User: The target is the HTH-type transcriptional repressor YtrA from Bacillota.

Target sequence: MIVLDYSAKTPIFEQIKEQIIFLVQKGVFLPNVRLPSIRALAAQLGVNVNTVKHAYQVLEESDIIYSELGKGFFVAQNAADNKKVKGEALEVVRAAVSSALSMGVKKEELFNLIEALSENI

Starting minibinder: QNLIDYILKTIKKVLGSKNKSKSIKLLYKIKRRLEEYMRSSSSSEDKRNIRILIFYISLLIAAVEEEEEEQ

Folding the sequences together gives this model.
Amino acid sequence: MIVLDYSAKTPIFEQIKEQIIFLVQKGVFLPNVRLPSIRALAAQLGVNVNTVKHAYQVLEESDIIYSELGKGFFVAQNAADNKKVKGEALEVVRAAVSSALSMGVKKEELFNLIEALSENI
Amino acid sequence: QNLIDYILKTIKKVLGSKNKSKSIKLLYKIKRRLEEYMRSSSSSEDKRNIRILIFYISLLIAAVEEEEEEQ
């Protein structure tokens, strides 16, 4: 399936998770919208059912989605502003910034980088 | 970017249609065209953007087909 990058270092279930989070944050998936079943999505993506199950489990553990017995999975109310996901992302940034600073990158260079990446906010 | 926004708006308009069978066929057609474009593209930025769109369309198709089968 060319929609997923099988040559990437990131596991397939992580790619599914990241793409769902991205679509939620862009407002494509609104709170309480029903996601496709694990089997339907696995069939459409051409991946193992257990791979999608794993992605949904991690999303549920992160409070991005929730399940209702016998009804399926749904986008959580605060998924677009999920502090757990934001906290994990900021920790990765903190580590990268600390490394860059120790290698001689100056604070001003980091600010310019951030502005360039955030263009047209 | 601009292309992504245009495609997303087009998809939302299609999903507002009452004809679910026609919407599914159109979504598959768009998916196939994006897959062909991604295969021929050498730009890593284009491939990333197209991969996200294909994933979104795949989610939509899975959801719509499930609803139709429940009928």

Model: Every structure and every effect on binding here is computed, not measured.

User: Where does the binder variant Tyr28Trp + Tyr56Arg stand relative to the starting design?

Model: Behind it in predicted binding, so the start remains the current lead. Binder Tyr28 hydrogen-bonds to target Gln44, while Tyr56 lies against target Leu23, Val28 and Phe29. The variant cannot be placed reliably. A charge probably suits that greasy patch poorly, but losing the Tyr28 hydroxyl could also matter.

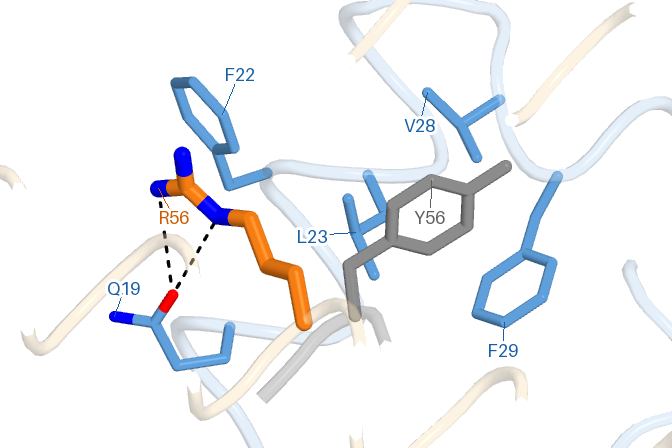
Tyr56Arg near target Leu23, Val28 and Phe29, with the old side chain gray, the new one orange and target residues blue. Here and below, any dashes link polar atoms that lie close in one sampled model; the description keeps to bonds found in a majority of the models.

User: Does Phe55Leu + Ser58Tyr weaken the interaction?

Model: Yes, the predicted interaction weakens. Phe55, on the binder's third helix, nestles among target Val3, Ile16, Gln19, Ile20, Leu23 and Leu45, and Ser58 grazes target Gln44 and Leu45. The new contacts are uncertain; leucine may underfill the pocket, or tyrosine may crowd its edge.

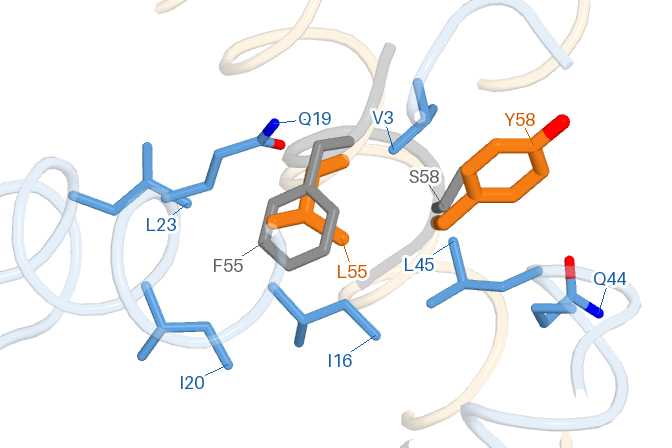
Phe55Leu + Ser58Tyr with target Ile16, Ile20, Gln44 and Leu45.

User: Is Leu59Gly + Ala62Met worth pursuing?

Model: No, it is predicted to bind far worse, with no dependable arrangement. Binder Leu59 covers target Phe29, Pro36 and Leu41, and Ala62 fits against target Pro36 and Ala40. Glycine removes a hydrophobic side chain and tends to loosen helices, while methionine may need too much room.

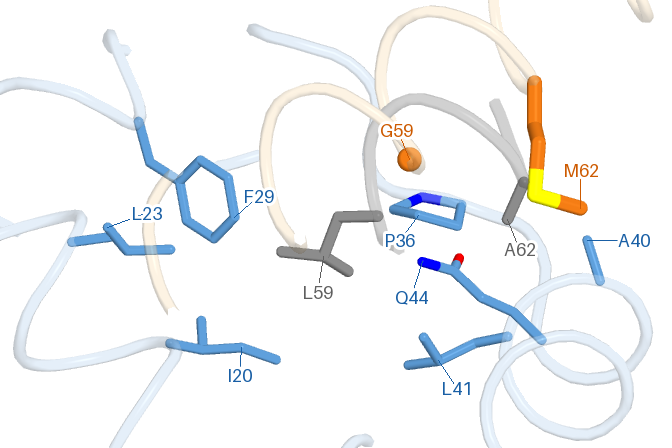
Leu59Gly + Ala62Met with target Phe29, Pro36, Ala40 and Leu41.

User: Is Tyr28Arg + Phe55Tyr an upgrade?

Model: No, a large predicted downgrade. It removes the tyrosine that bonds to target Gln44 and adds a hydroxyl to the ring in the mostly nonpolar pocket. Burying that hydroxyl may be costly, though the variant's geometry is unresolved.

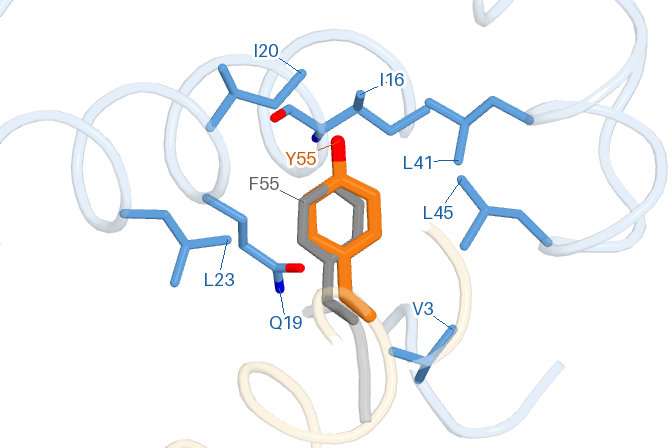
Phe55Tyr, overlaid on the earlier design's pose, among target Ile16, Ile20, Leu41 and Leu45.

User: How does Glu35Thr + Glu66Val compare with the current lead?

Model: It falls behind in the predictions and finds no clear fit. Binder Glu35 rests on target Ile2, and Glu66 hydrogen-bonds to target Ser37 at both backbone and side chain. Valine cannot make those bonds, which may explain part of the loss.

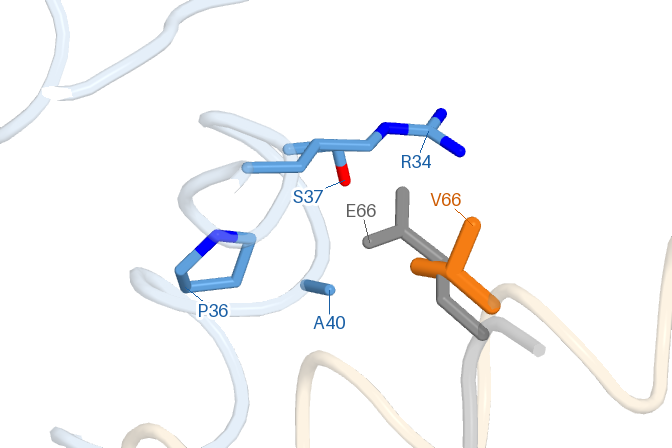
Glu66Val beside target Ser37 and Ala40.

User: Does Ile61Tyr + Glu65Ala + Glu66Gln + Glu70Ile weaken the interaction?

Model: Yes, it is expected to. Binder Ile61 meets target Gln44, which Glu65 only skims. The new placement is doubtful, but isoleucine cannot keep Glu70's salt bridge to target Arg34, and glutamine may hold target Ser37 less well than Glu66 does.

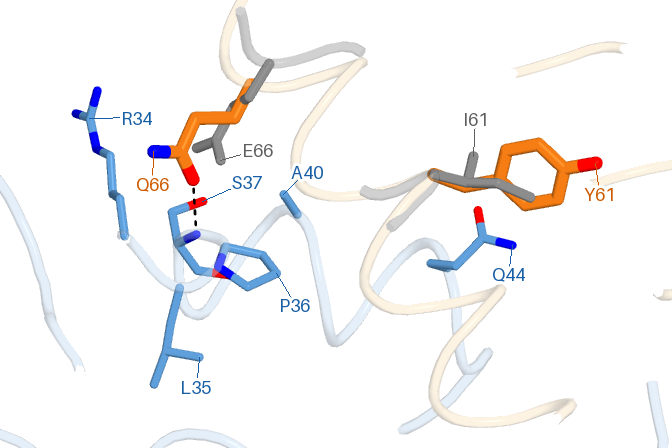
Ile61Tyr + Glu66Gln with target Ser37, Ala40 and Gln44.

User: Is Phe55Leu + Ile61Leu worth pursuing?

Model: Not for binding; the prediction is about unchanged, so the current lead stays. Binder Leu55 keeps target Val3, Gln19 and Leu45 but loses Ile16, Ile20 and Leu23. Binder Leu61 still meets target Gln44. A new hydrogen bond from binder Lys31 to target Gln44, and contact between binder Ile52 and target Gln19, may compensate.

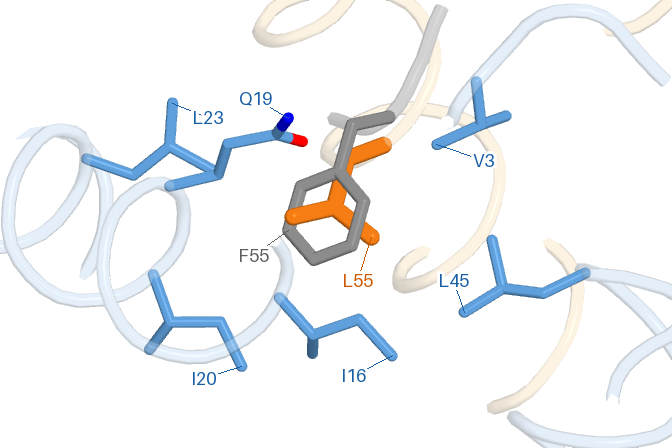
Phe55Leu among target Val3, Ile16, Gln19, Ile20, Leu23 and Leu45.

User: Is Phe55Tyr + Glu65Asp an upgrade?

Model: No, a steep computed downgrade, without a trustworthy structure. Binder Glu65 only brushes target Gln44, so suspicion falls on the hydroxyl entering Phe55's pocket. Both Tyr55 variants fare very poorly, although neither isolates that replacement.

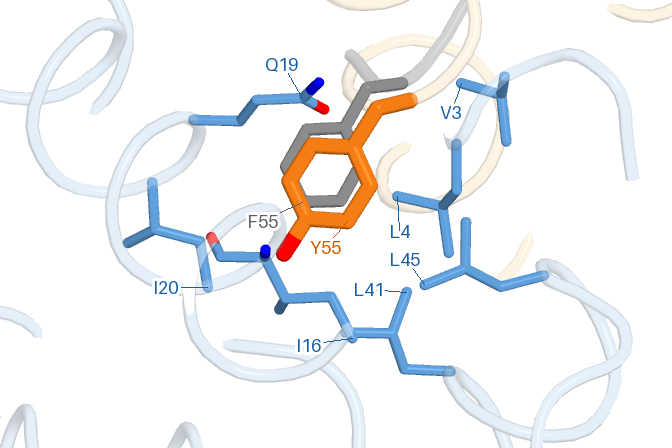
Phe55Tyr, superimposed on the earlier design's pose, with target Leu4, Ile16, Ile20 and Leu45.

User: Where does Phe55Glu + Tyr56Leu + Ala63Arg + Glu65Lys stand?

Model: Far behind the current lead in predicted binding. The new contacts are unknown, but glutamate would bring charge into the hydrophobic pocket, leucine would offer target Val28 and Phe29 less surface, and arginine might crowd target Pro36, where binder Ala63 sits.

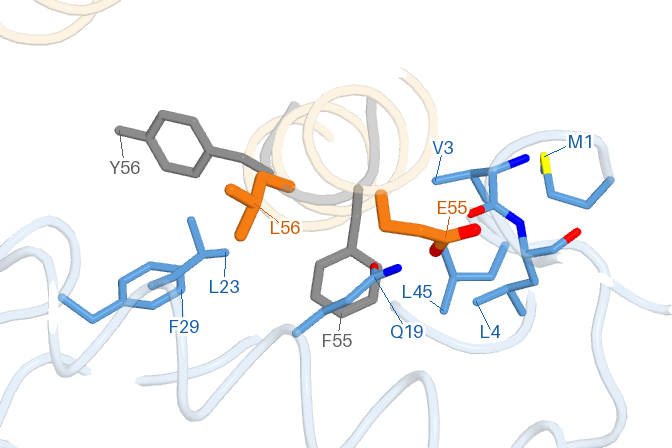
Phe55Glu + Tyr56Leu, laid onto the earlier design's pose, with target Gln19, Leu23, Phe29 and Leu45.

User: Does Glu35Asn + Ala62Ile weaken the interaction?

Model: Yes, the modelled interaction weakens and its geometry becomes unclear. Branched isoleucine may be too bulky for binder Ala62's place against target Pro36 and Ala40, though the replacement beside target Ile2 could contribute.

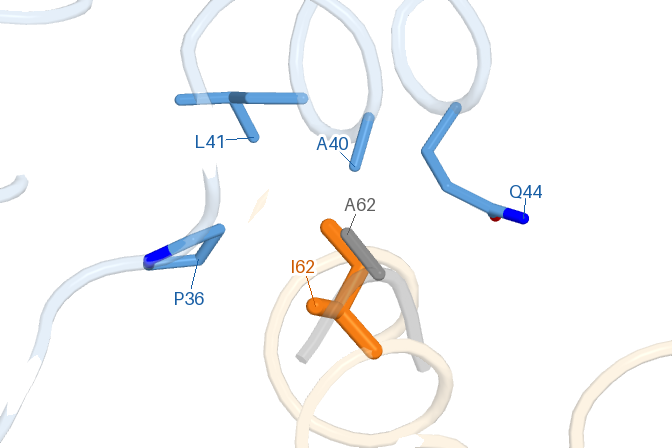
Ala62Ile beside target Pro36, Ala40, Leu41 and Gln44.

User: Is Glu35Val + Met38Asn + Tyr56Leu + Ala62Val worth pursuing?

Model: No, it is expected to bind worse. It alters both binder residues resting on target Ile2, removes the ring facing target Phe29, and again enlarges binder Ala62. Without a reliable structure, these effects cannot be separated.

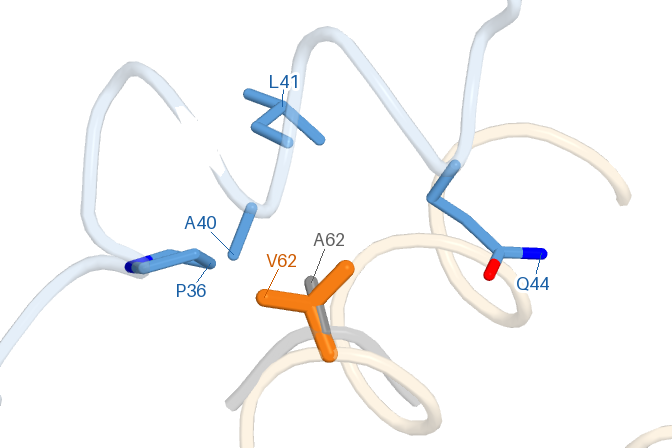
Ala62Val near target Pro36 and Ala40.

User: Is Glu35Arg + Ala63Ser an upgrade?

Model: No, more of a predicted sidegrade, and the start remains the current lead. Binder Arg35 lets go of target Ile2, while Ser63 trades alanine's packing against target Pro36 for glancing contact with Arg34, Leu35 and Pro36. Binder Glu66 also slips off target Ala40. These contacts appear dispensable.

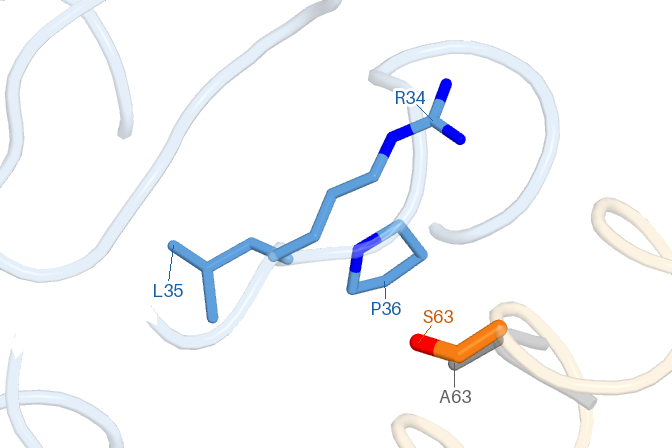
Ala63Ser beside target Arg34, Leu35 and Pro36.

User: Where does Ser17Ile + Ser58Asn stand?

Model: Ahead in predicted binding, so it becomes the current lead. Where binder Ser58 hardly reaches target Gln44 and Leu45, Asn58 presses against both and hydrogen-bonds to Gln44. Binder Arg51 also gains a salt bridge to target Asp5. Binder position 17, in a loop, has no stable contact either way, so asparagine's longer polar reach is the likelier explanation.

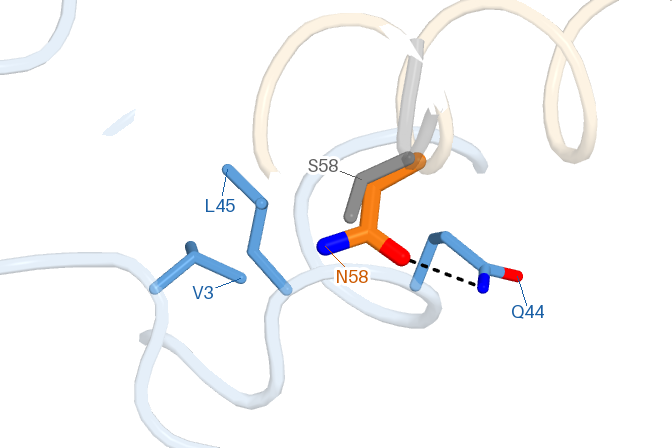
Ser58Asn with target Val3, Gln44 and Leu45.

User: Does Ile52Thr + Leu59Ile weaken the interaction?

Model: No, the predicted interaction tightens, and both replacements carry forward. Binder Thr52 keeps isoleucine's contact with target Phe22, adds Leu23 and hydrogen-bonds to Gln19, plausibly suiting a partly polar rim. Binder Ile59 covers target Phe29, Pro36 and Leu41 just as leucine does. The gain comes despite binder Leu8 leaving target Val28 and the bridge to target Asp5 breaking.

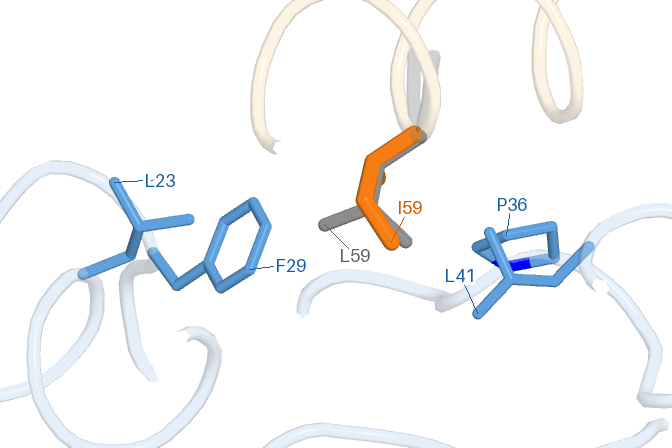
Leu59Ile against target Phe29, Pro36 and Leu41.

User: Is Leu3Phe + Ile4Phe + Lys29Gln + Glu35Gln worth pursuing?

Model: Yes, it is predicted to bind better and becomes the current lead. On the binder's first helix, Phe4 reaches target Lys26, whereas Ile4 has no lasting contact. Binder position 35 goes from no stable contact to grazing target Met1, while positions 3 and 29 stay off the interface. The Val28 contact and Asp5 bridge on the target both return. A wider footprint may help, but no single replacement can take the credit.

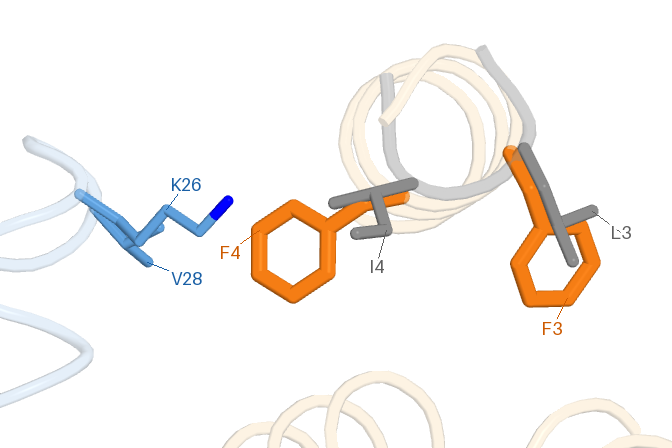
Leu3Phe + Ile4Phe with target Lys26 and Val28.

User: Is Ile30Ala + Phe55Leu an upgrade?

Model: No, a major predicted downgrade, with no settled placement. Binder Ile30 makes no regular target contact, so alanine might instead loosen the binder's fold, while leucine fills less of Phe55's pocket. Since Phe55Leu is tolerated alongside Ile61Leu, its cost may depend on its surroundings.

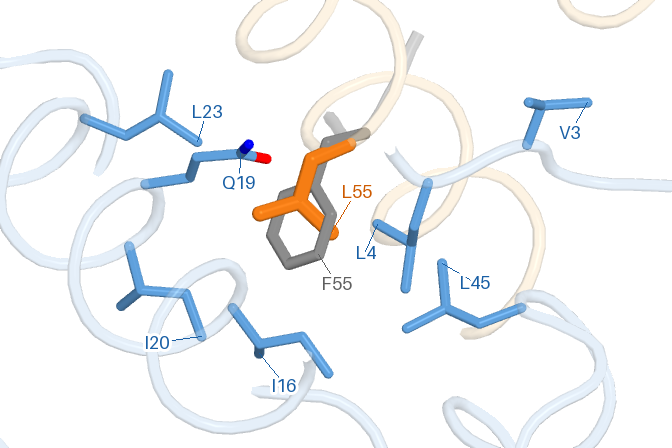
Phe55Leu with target Ile16, Gln19, Ile20, Leu23 and Leu45.

User: Where does Leu8Val + Ser21Arg stand against the current lead?

Model: Ahead in predicted binding, and both replacements are kept. Binder Val8 touches target Val28 as leucine does, and binder position 21 stays off the interface. The salt bridges to target Asp5 and Arg34 disappear. The contacts do not explain this gain.

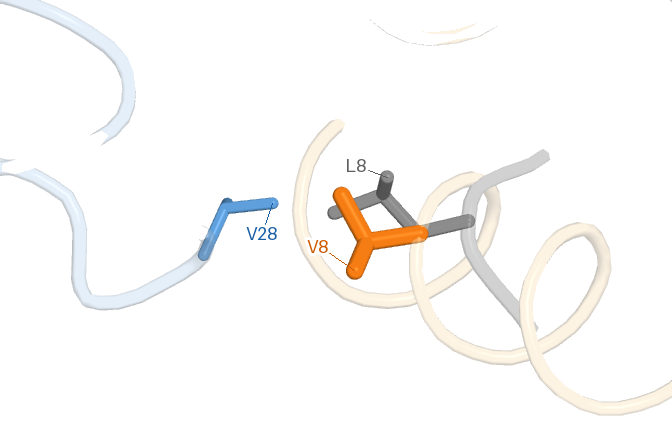
Leu8Val beside target Val28.

User: Which design is best overall?

Model: That latest variant, which is predicted to bind far better than the start, through a confidently modelled interface. It carries Leu3Phe + Ile4Phe + Leu8Val + Ser17Ile + Ser21Arg + Lys29Gln + Glu35Gln + Ile52Thr + Ser58Asn + Leu59Ile.

Final sequence: QNFFDYIVKTIKKVLGIKNKRKSIKLLYQIKRRLQEYMRSSSSSEDKRNIRTLIFYINILIAAVEEEEEEQ

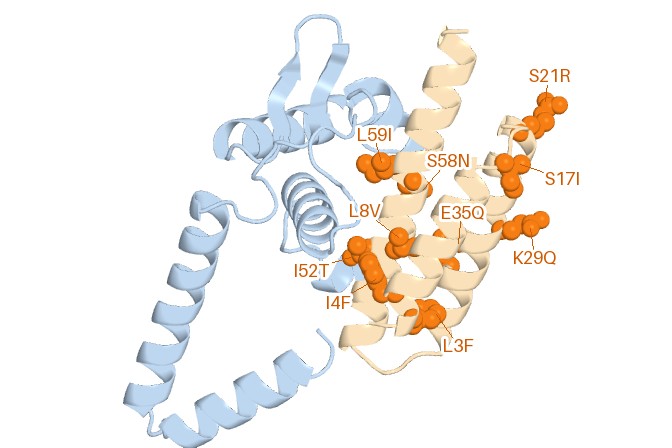
The final complex, with the target pale blue, the binder pale orange and side chains that differ from the start as orange spheres.

User: What does this target want from a binder?

Model: The predictions favor a hydrophobic face on the binder's third helix: Phe55 in the pocket around target Ile16, Ile20 and Leu45, aromatic Tyr56 against target Leu23, Val28 and Phe29, isoleucine or leucine at 59, and a small Ala62 beside target Pro36 and Ala40. Around it they favor hydrogen bonds, from binder Thr52 to target Gln19, binder Tyr28 and Asn58 to target Gln44, and binder Glu66 to target Ser37. Binder Phe4 and Val8 extend the nonpolar surface toward target Lys26 and Val28, while the salt bridges appear optional.

Because the replacements come in groups, these preferences are inferences. The predictions argue against polar or charged groups at binder position 55, where even leucine is risky, and against losing the ring at 56, glycine at 59, extra bulk at 62 or giving up the glutamate at 66.